User: A glutamate sits among hydrophobic side chains on the strands of this target, a bacterial DUF4926 domain-containing protein. How does the starting nanobody meet it?

Target: MNFKELETVVLNRDLPEHRLRQGDLGAVVHVYEPDGLEVEFVSASGKTEALVTLKSSDVRAVADGDLVAVRRLDRSA

Starting nanobody: QVQLQESGGGLVQPGGSLRLSCAASGSTVSDYSMGWYRQDPGKGRELVALITSIGRTLYAGSVKGRFTISRDNAKNTVYLEMSSLKPEDTAVYYCNAHRFDSGGLLLIFWGQGTQVTVSS

In silico complex, binder last:
Amino acid sequence: MNFKELETVVLNRDLPEHRLRQGDLGAVVHVYEPDGLEVEFVSASGKTEALVTLKSSDVRAVADGDLVAVRRLDRSA
Amino acid sequence: QVQLQESGGGLVQPGGSLRLSCAASGSTVSDYSMGWYRQDPGKGRELVALITSIGRTLYAGSVKGRFTISRDNAKNTVYLEMSSLKPEDTAVYYCNAHRFDSGGLLLIFWGQGTQVTVSS
């Protein structure tokens, strides 16, 4: 899978250390060859929640059939 | 609508320093992630530095330790302090602003670019 900088992606696995879950939206902000990505995850208000180094296999592109939904953030950490 | 204007590019000798500025107008960008990207002819743009809306930073490995990104939300401006410049840093440098809107659409704005040339 090839991703571009400033592409919207969907998280494919939970990242509990960052309070992120499968299905969370993020933006690719940097691509590391051959398969690394830096992804910014944000709240609904636009504030950055996490900036995470991931593999390409950890995300997927947004698809035509996707509905964007809200998930409340876990406060407990 | 956000408009971005870069300044501060130019010709500099190896080892020199430059400070790039990117002034935003049309909207306040305090809730945007801001960054600098650069492009060699015939290649895609690559990240140089990013500063998020909450002040976290990310640098490309090739510039870490030599470049510093900062933002001044009161001036609606982002800066790139470049030191220890090398010929490999020669490129057009673009300011970028991005955020998600309330519907999950990634909004992306680019400046027109400023040339940085490092040569003896």
């Amino acid at each position: 899978m090839n991703f571009k900088e400033l592409e919207t992606v969907v998280l494919n696995r939970d990242l509990p250390e960052h309070r992120l879950r499968q299905g969370d939206l993020g933006a690719v902000v940097h691509v590391y060859e051959p398969d690394g990505l830096e992804v910014e995850f944000v709240s609904a208000s636009g504030k950055t929640e996490a900036l995470v180094t991931l593999k390409s296999s950890d995300v997927r592109a947004v698809a035509d059939g996707d509905l964007v939904a809200v998930r409340r953030l876990d406060r407990s950490a | 609508q956000v408009q971005l204007q870069e300044s501060g590019g130019g010709l500099v000798q190896p080892g020199g320093s430059l400070r790039l500025s990117c002034a935003a107008s049309g909207s306040t960008v305090s809730d945007y992630s801001m960054g600098w990207y650069r492009q060699d002819p015939g290649k895609g743009r690559e990240l140089v530095a990013l500063i998020t809306s909450i002040g976290r930073t990310l640098y490309a490995g090739s510039v870490k330790g030599r470049f510093t990104i900062s933002r001044d939300n009161a001036k609606n401006t982002v800066y790139l302090e470049m030191s220890s410049l090398k010929p490999e840093d020669t490129a057009v440098y673009y300011c970028n602003a991005h955020r998600f809107d309330s519907g999950g659409l990634l909004l992306i704005f680019w400046g027109q670019g400023t040339q940085v040339t490092v040569s003896s």

Expert: That is target Glu40, numbering each chain sequentially. It hydrogen-bonds to binder Ser33 in CDR1 and His98 in CDR3. The rest of CDR3 covers target Leu6, Ala27 and Val42, while CDR2 lies against target Thr48 and Leu51. All structures and binding outcomes here come from computation rather than experiment.

User: How does H98I compare with the starting design?

Expert: Its predicted affinity falls far short. Binder His98 touches target Leu6 and hydrogen-bonds to Glu40. Isoleucine has neither the ring nor the polar nitrogens, and the variant finds no reliable binding position.

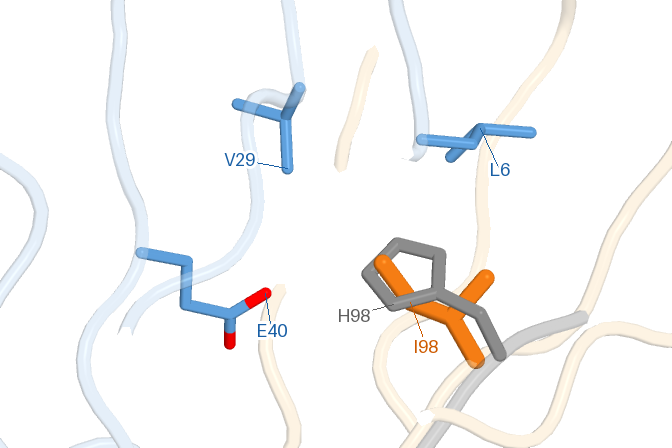
H98I near target Leu6, Val29 and Glu40, with the old side chain gray, the new one orange and the target's residues blue. Here and below, any dashes link polar atoms that lie close in one sampled model; the text counts only contacts that most of the models share.

User: Describe the change from T52S+F100Y+L106V.

Expert: Predicted affinity falls sharply. Originally, binder Thr52 touches target Thr48, Phe100 covers target Thr8, Gly26, Ala27 and Val42, and Leu106 meets target Leu6 and Ala27. Two side chains shrink and one gains a hydroxyl, but the docking is too uncertain to blame any one.

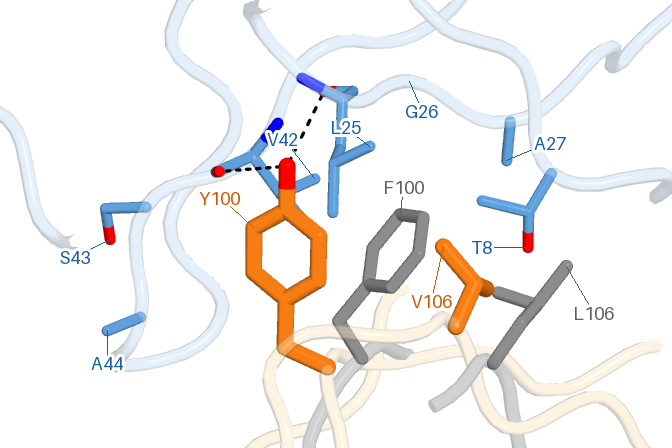
F100Y and L106V near target Thr8, Gly26, Ala27 and Val42.

User: Does H98Q improve affinity?

Expert: No, modelled affinity drops steeply, with no dependable pose. Glutamine could in principle donate a hydrogen bond to target Glu40, so histidine's flat ring may matter as well as its polarity.

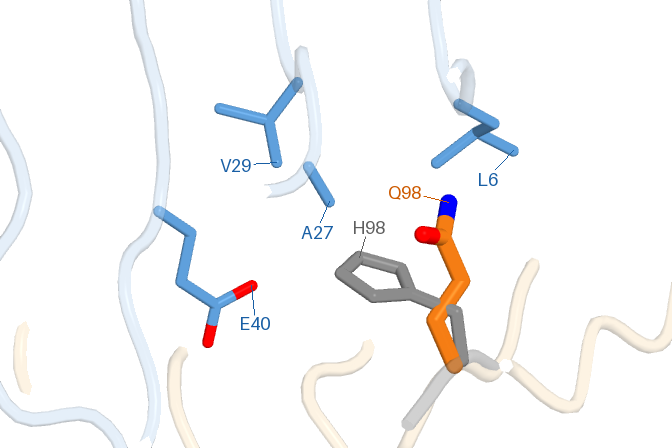
H98Q laid onto the earlier pose, near target Leu6, Ala27, Val29 and Glu40.

User: After L58F+L106I+I108D, does binding go down?

Expert: Yes, it is predicted to go down. Binder Leu58 starts against target His30 and Glu38, and binder Leu106 and Ile108 both touch target Leu6. Aspartate beside that leucine could be costly, but the pose is unresolved and the swaps cannot be separated.

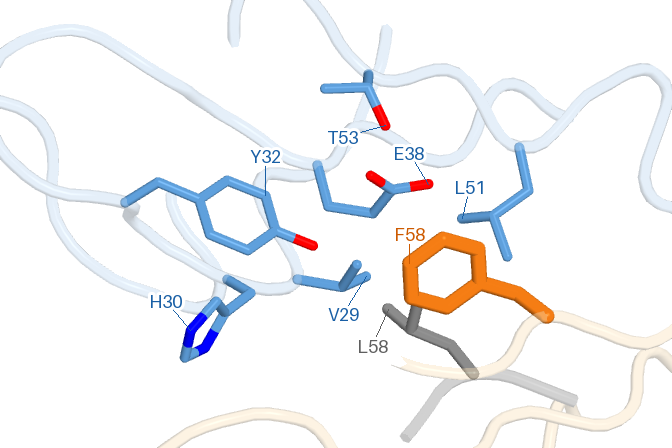
L58F near target His30, Tyr32 and Glu38.

User: Does S33N show enhanced affinity?

Expert: No, computed affinity is diminished. Binder Ser33 hydrogen-bonds to target Glu40, and the longer asparagine may not reproduce that geometry. Its own contacts remain uncertain.

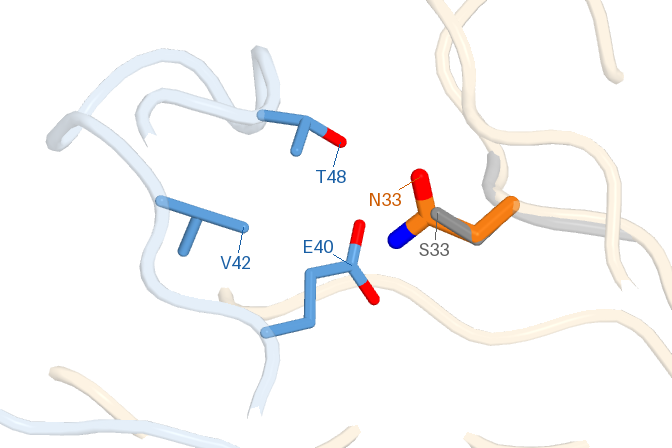
S33N laid onto the earlier pose, near target Glu40, Val42 and Thr48.

User: Would T52V strengthen the grip?

Expert: Yes, it strengthens predicted binding, and this variant becomes the working design. In CDR2, valine keeps threonine's contact with target Thr48 and adds Leu51. The shape is similar, but a methyl replaces the hydroxyl, which probably suits these nonpolar surfaces.

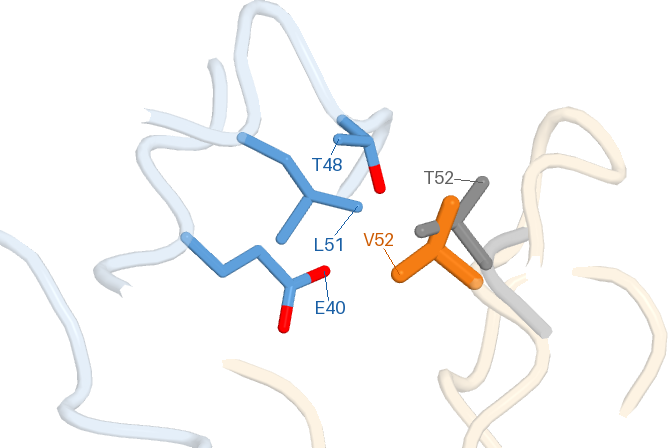
T52V near target Glu40, Thr48 and Leu51.

User: How does S33T+S53T+L58W compare with the working design?

Expert: It outperforms it in the prediction, and all three swaps are kept. Binder Thr33 retains the hydrogen bond to target Glu40 and now also rests against it. Binder Thr53 keeps serine's bonds to target Thr48, adding one through its own backbone and another to the backbone of target Gly46.

Where binder Leu58 now touches only target Glu38, tryptophan also reaches His30 and hydrogen-bonds to target Tyr32. In the framework, binder Leu47 shifts from target His30 to Val29, and binder Tyr37 leaves target Glu5. No swap alone can take the credit.

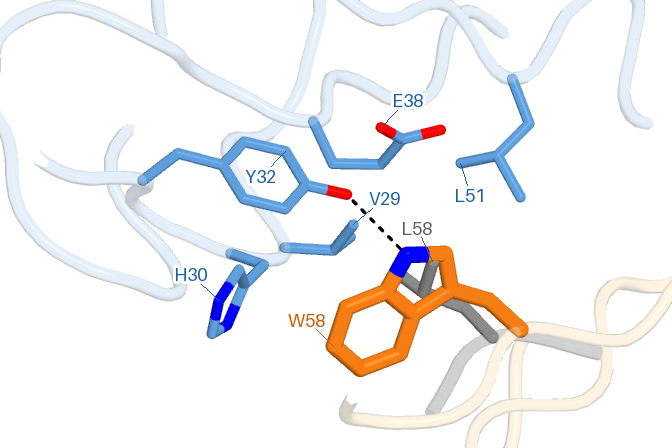
L58W near target His30, Tyr32 and Glu38.

User: What change results from Y32L in the binder?

Expert: Predicted affinity rises, so the swap joins the working design. Neither side chain at this CDR1 position touches the target consistently. Binder Trp58 gains packing against the target's own Tyr32, while binder Leu47 loses a backbone hydrogen bond to target Glu5. The effect seems indirect, and the contacts do not really explain it.

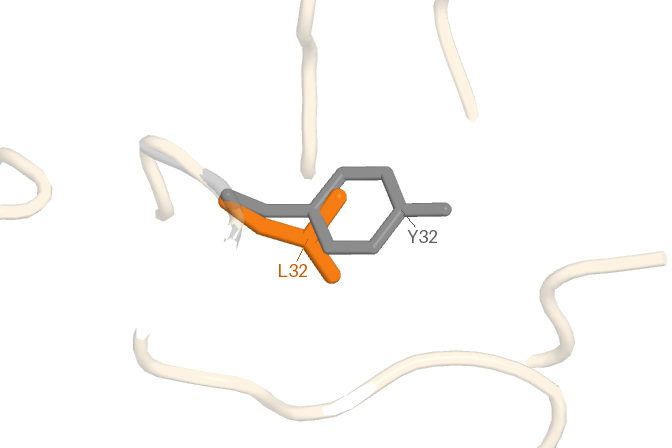
Y32L, with no target residue close enough to draw.

User: Does I54L+W58F+G104F improve affinity?

Expert: No, expected affinity drops greatly. Binder Ile54 lies against target Lys47 and Thr48, whereas leucine only grazes Thr48. Binder Phe58 keeps the ring contacts but loses the hydrogen bond to target Tyr32. Binder Phe104 settles against target Leu25 and Val68, which glycine hardly reaches, yet that apparently cannot compensate.

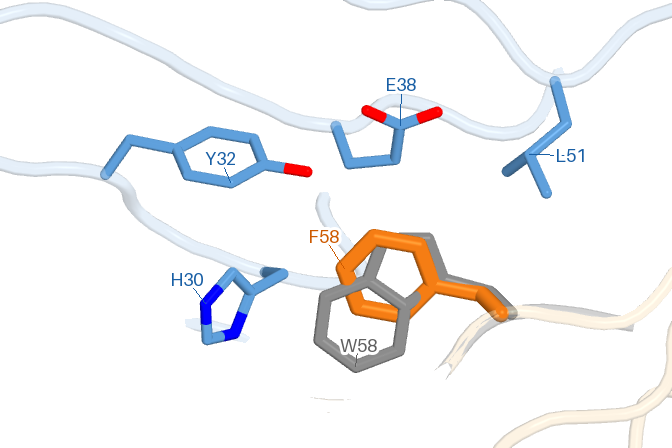
W58F near target His30, Tyr32 and Glu38.

User: After V52A, does binding go down?

Expert: Yes, by a wide margin in the model. In the working design, binder Val52 sits against target Glu40 and Thr48. Alanine reaches only Thr48, probably leaving a gap beside the glutamate.

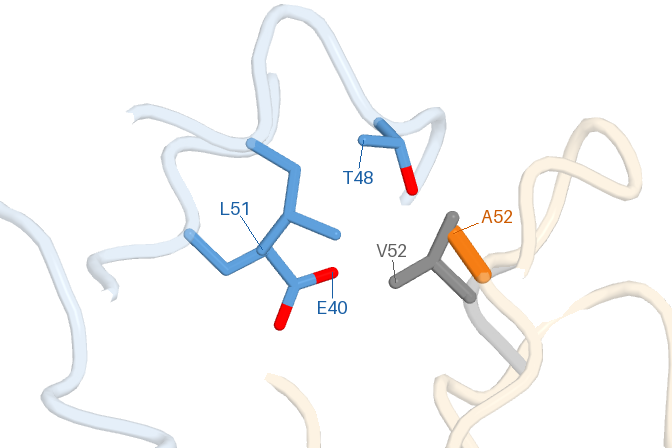
V52A near target Glu40, Thr48 and Leu51.

User: Does V52Y show enhanced affinity?

Expert: No, predicted affinity is greatly diminished. Tyrosine touches target Val29, Glu40 and Leu51 but leaves Thr48. Its neighbors suffer too: binder Leu47 loses target Val29, Arg56 its hydrogen bond to the target Leu51 backbone, and Trp58 its packing against target Tyr32. The ring seems too bulky here.

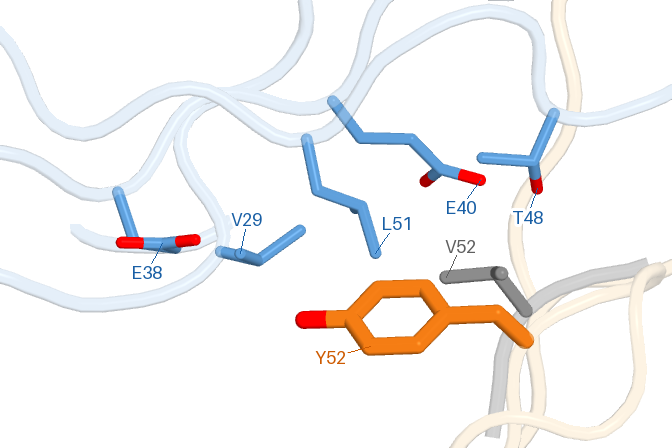
V52Y near target Val29, Glu40, Thr48 and Leu51.

User: Would L50I strengthen the grip?

Expert: No, it weakens the modelled grip considerably. Binder Leu50 in CDR2 spans target Val29 and Leu51, but isoleucine keeps only Val29. Branching closer to the backbone probably puts its bulk in the wrong place.

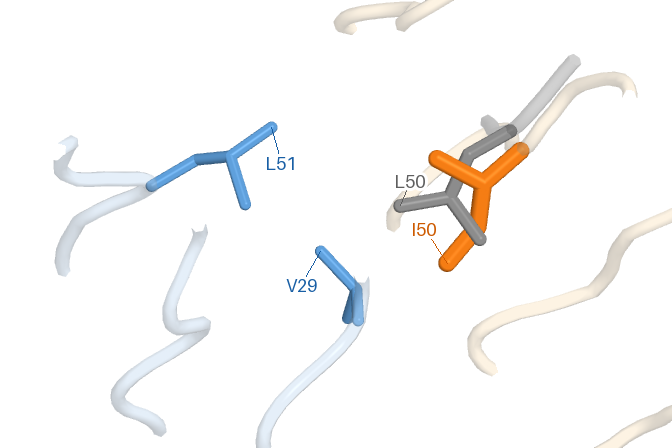
L50I near target Val29 and Leu51.

User: How does L50I+N96D+F100Y compare?

Expert: It falls far short in predicted affinity, with no trustworthy pose. L50I is already unfavorable alone. Binder Asn96 only brushes target Leu6, while Phe100 covers the patch around target Ala27, so the added charge and hydroxyl might hurt, but neither effect is isolated.

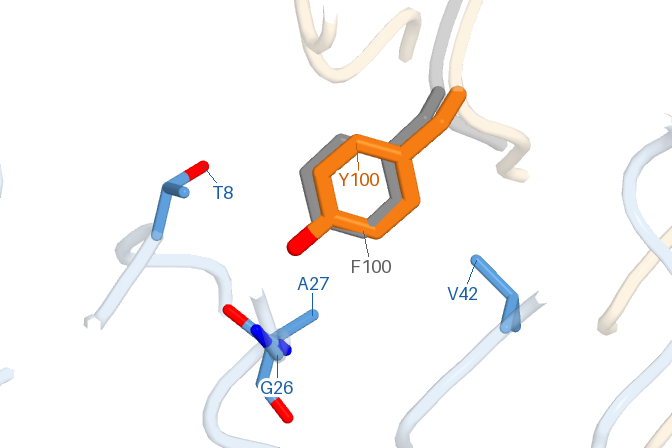
F100Y near target Thr8, Gly26, Ala27 and Val42.

User: Describe the change from T33V+R56K+N96D.

Expert: Predicted affinity falls sharply, and the binder's placement becomes uncertain. Valine lacks the hydroxyl that binder Thr33 offers target Glu40. Lysine may not reproduce binder Arg56's packing and backbone bond at target Leu51, and Asp96 adds charge near target Leu6. Any of these could contribute.

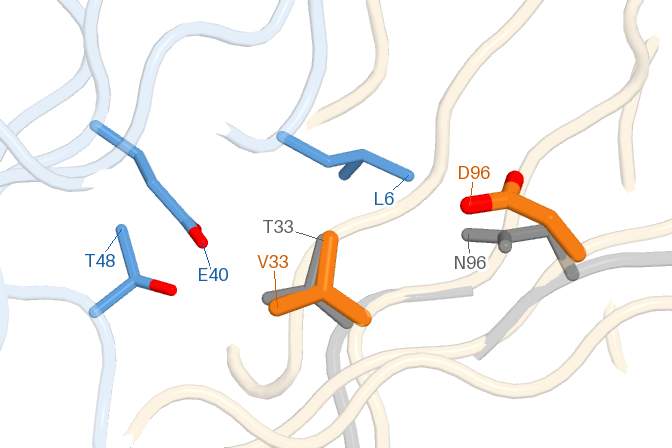
T33V and N96D near target Leu6, Glu40 and Thr48.

User: Does V52I+I54L+H98F improve affinity?

Expert: No, computed affinity drops. Binder Ile52 keeps target Glu40 but trades Thr48 for Leu51, and binder Leu54 loses steady contact with target Lys47 and Thr48. Binder Phe98 touches target Leu6, Ala27, Val29 and Glu40 without histidine's hydrogen bond. A pose survives, consistent with a ring being useful at 98, though the swaps' effects are entangled.

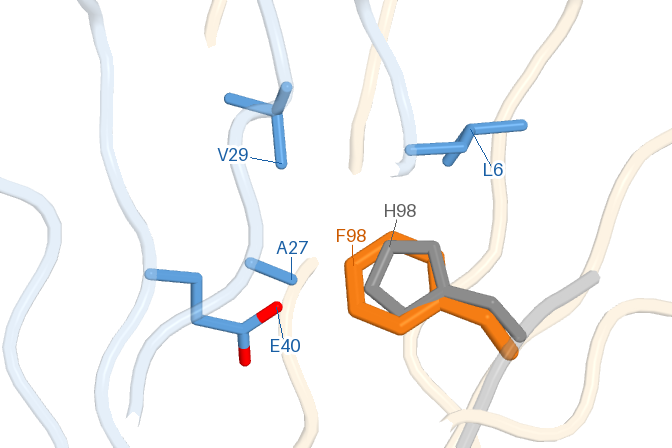
H98F near target Leu6, Ala27, Val29 and Glu40.

User: After I54Y, does binding go down?

Expert: Yes, predicted binding goes down. Tyrosine keeps target Thr48 but loses Lys47. Isoleucine's compact, branched shape probably fits this target loop better.

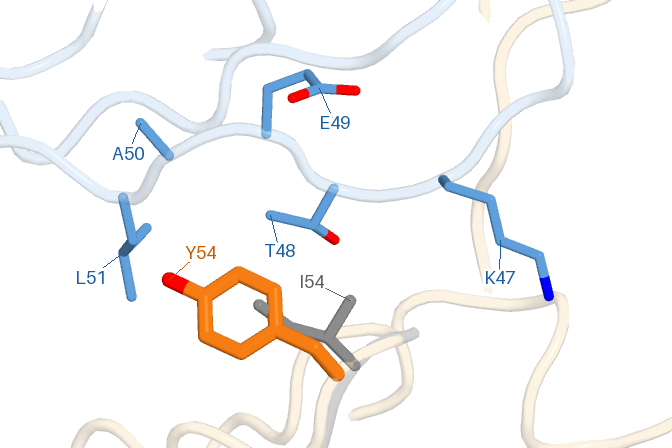
I54Y near target Lys47 and Thr48.

User: Does W58F on its own show enhanced affinity?

Expert: No, modelled affinity is much diminished. Phenylalanine still touches target His30, Tyr32 and Glu38, but lacks the ring NH to hydrogen-bond with Tyr32. Binder Arg56 also loses its bond to the target Leu51 backbone, and binder Leu47 slips from target Val29 to His30. Tryptophan's larger ring and donor may steady this whole region.

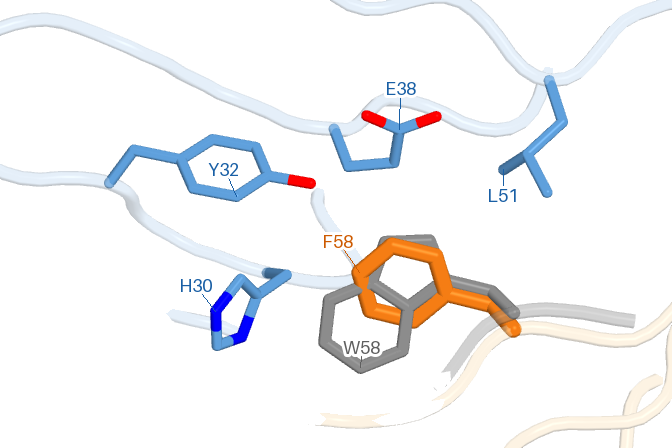
W58F near target His30, Tyr32 and Glu38.

User: Which design comes out best overall?

Expert: The one carrying Y32L+S33T+T52V+S53T+L58W. It is predicted to bind far better than the start, with moderate confidence in its interface.

Final nanobody: QVQLQESGGGLVQPGGSLRLSCAASGSTVSDLTMGWYRQDPGKGRELVALIVTIGRTWYAGSVKGRFTISRDNAKNTVYLEMSSLKPEDTAVYYCNAHRFDSGGLLLIFWGQGTQVTVSS

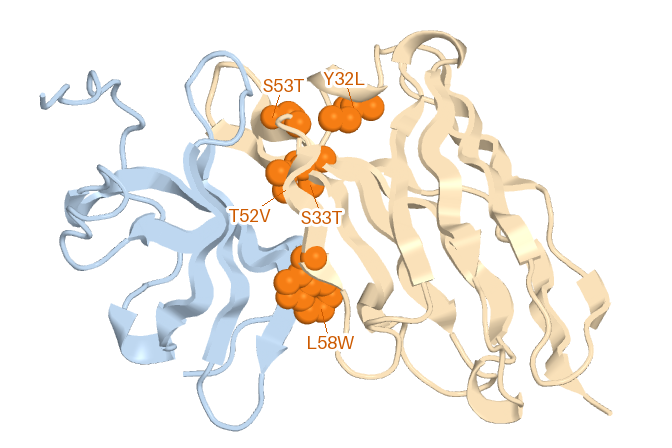
The final complex, target pale blue and binder pale orange, with side chains that differ from the start as orange spheres.

User: What does this target want from a binder?

Expert: The predictions favor hydrogen-bond partners for target Glu40, surrounded by closely fitted nonpolar side chains. That means a small hydroxyl residue at binder 33, histidine at 98, leucine at 50 and valine at 52. Binder Thr53 and Ile54 hold the target loop around Thr48, Arg56 meets target Leu51, and Trp58 supplies both a ring and a donor for target Tyr32.

Binder Phe100, Leu106 and Ile108 cover the patch around target Leu6 and Ala27, though they are only changed in combinations. Leucine is favored over tyrosine at binder 32, for unclear reasons.

The predictions argue against isoleucine or glutamine at binder 98, asparagine at 33, alanine or tyrosine at 52, and tyrosine at 54. Even conservative swaps such as L50I and W58F carry large predicted costs, so hydrophobicity alone does not appear to be enough.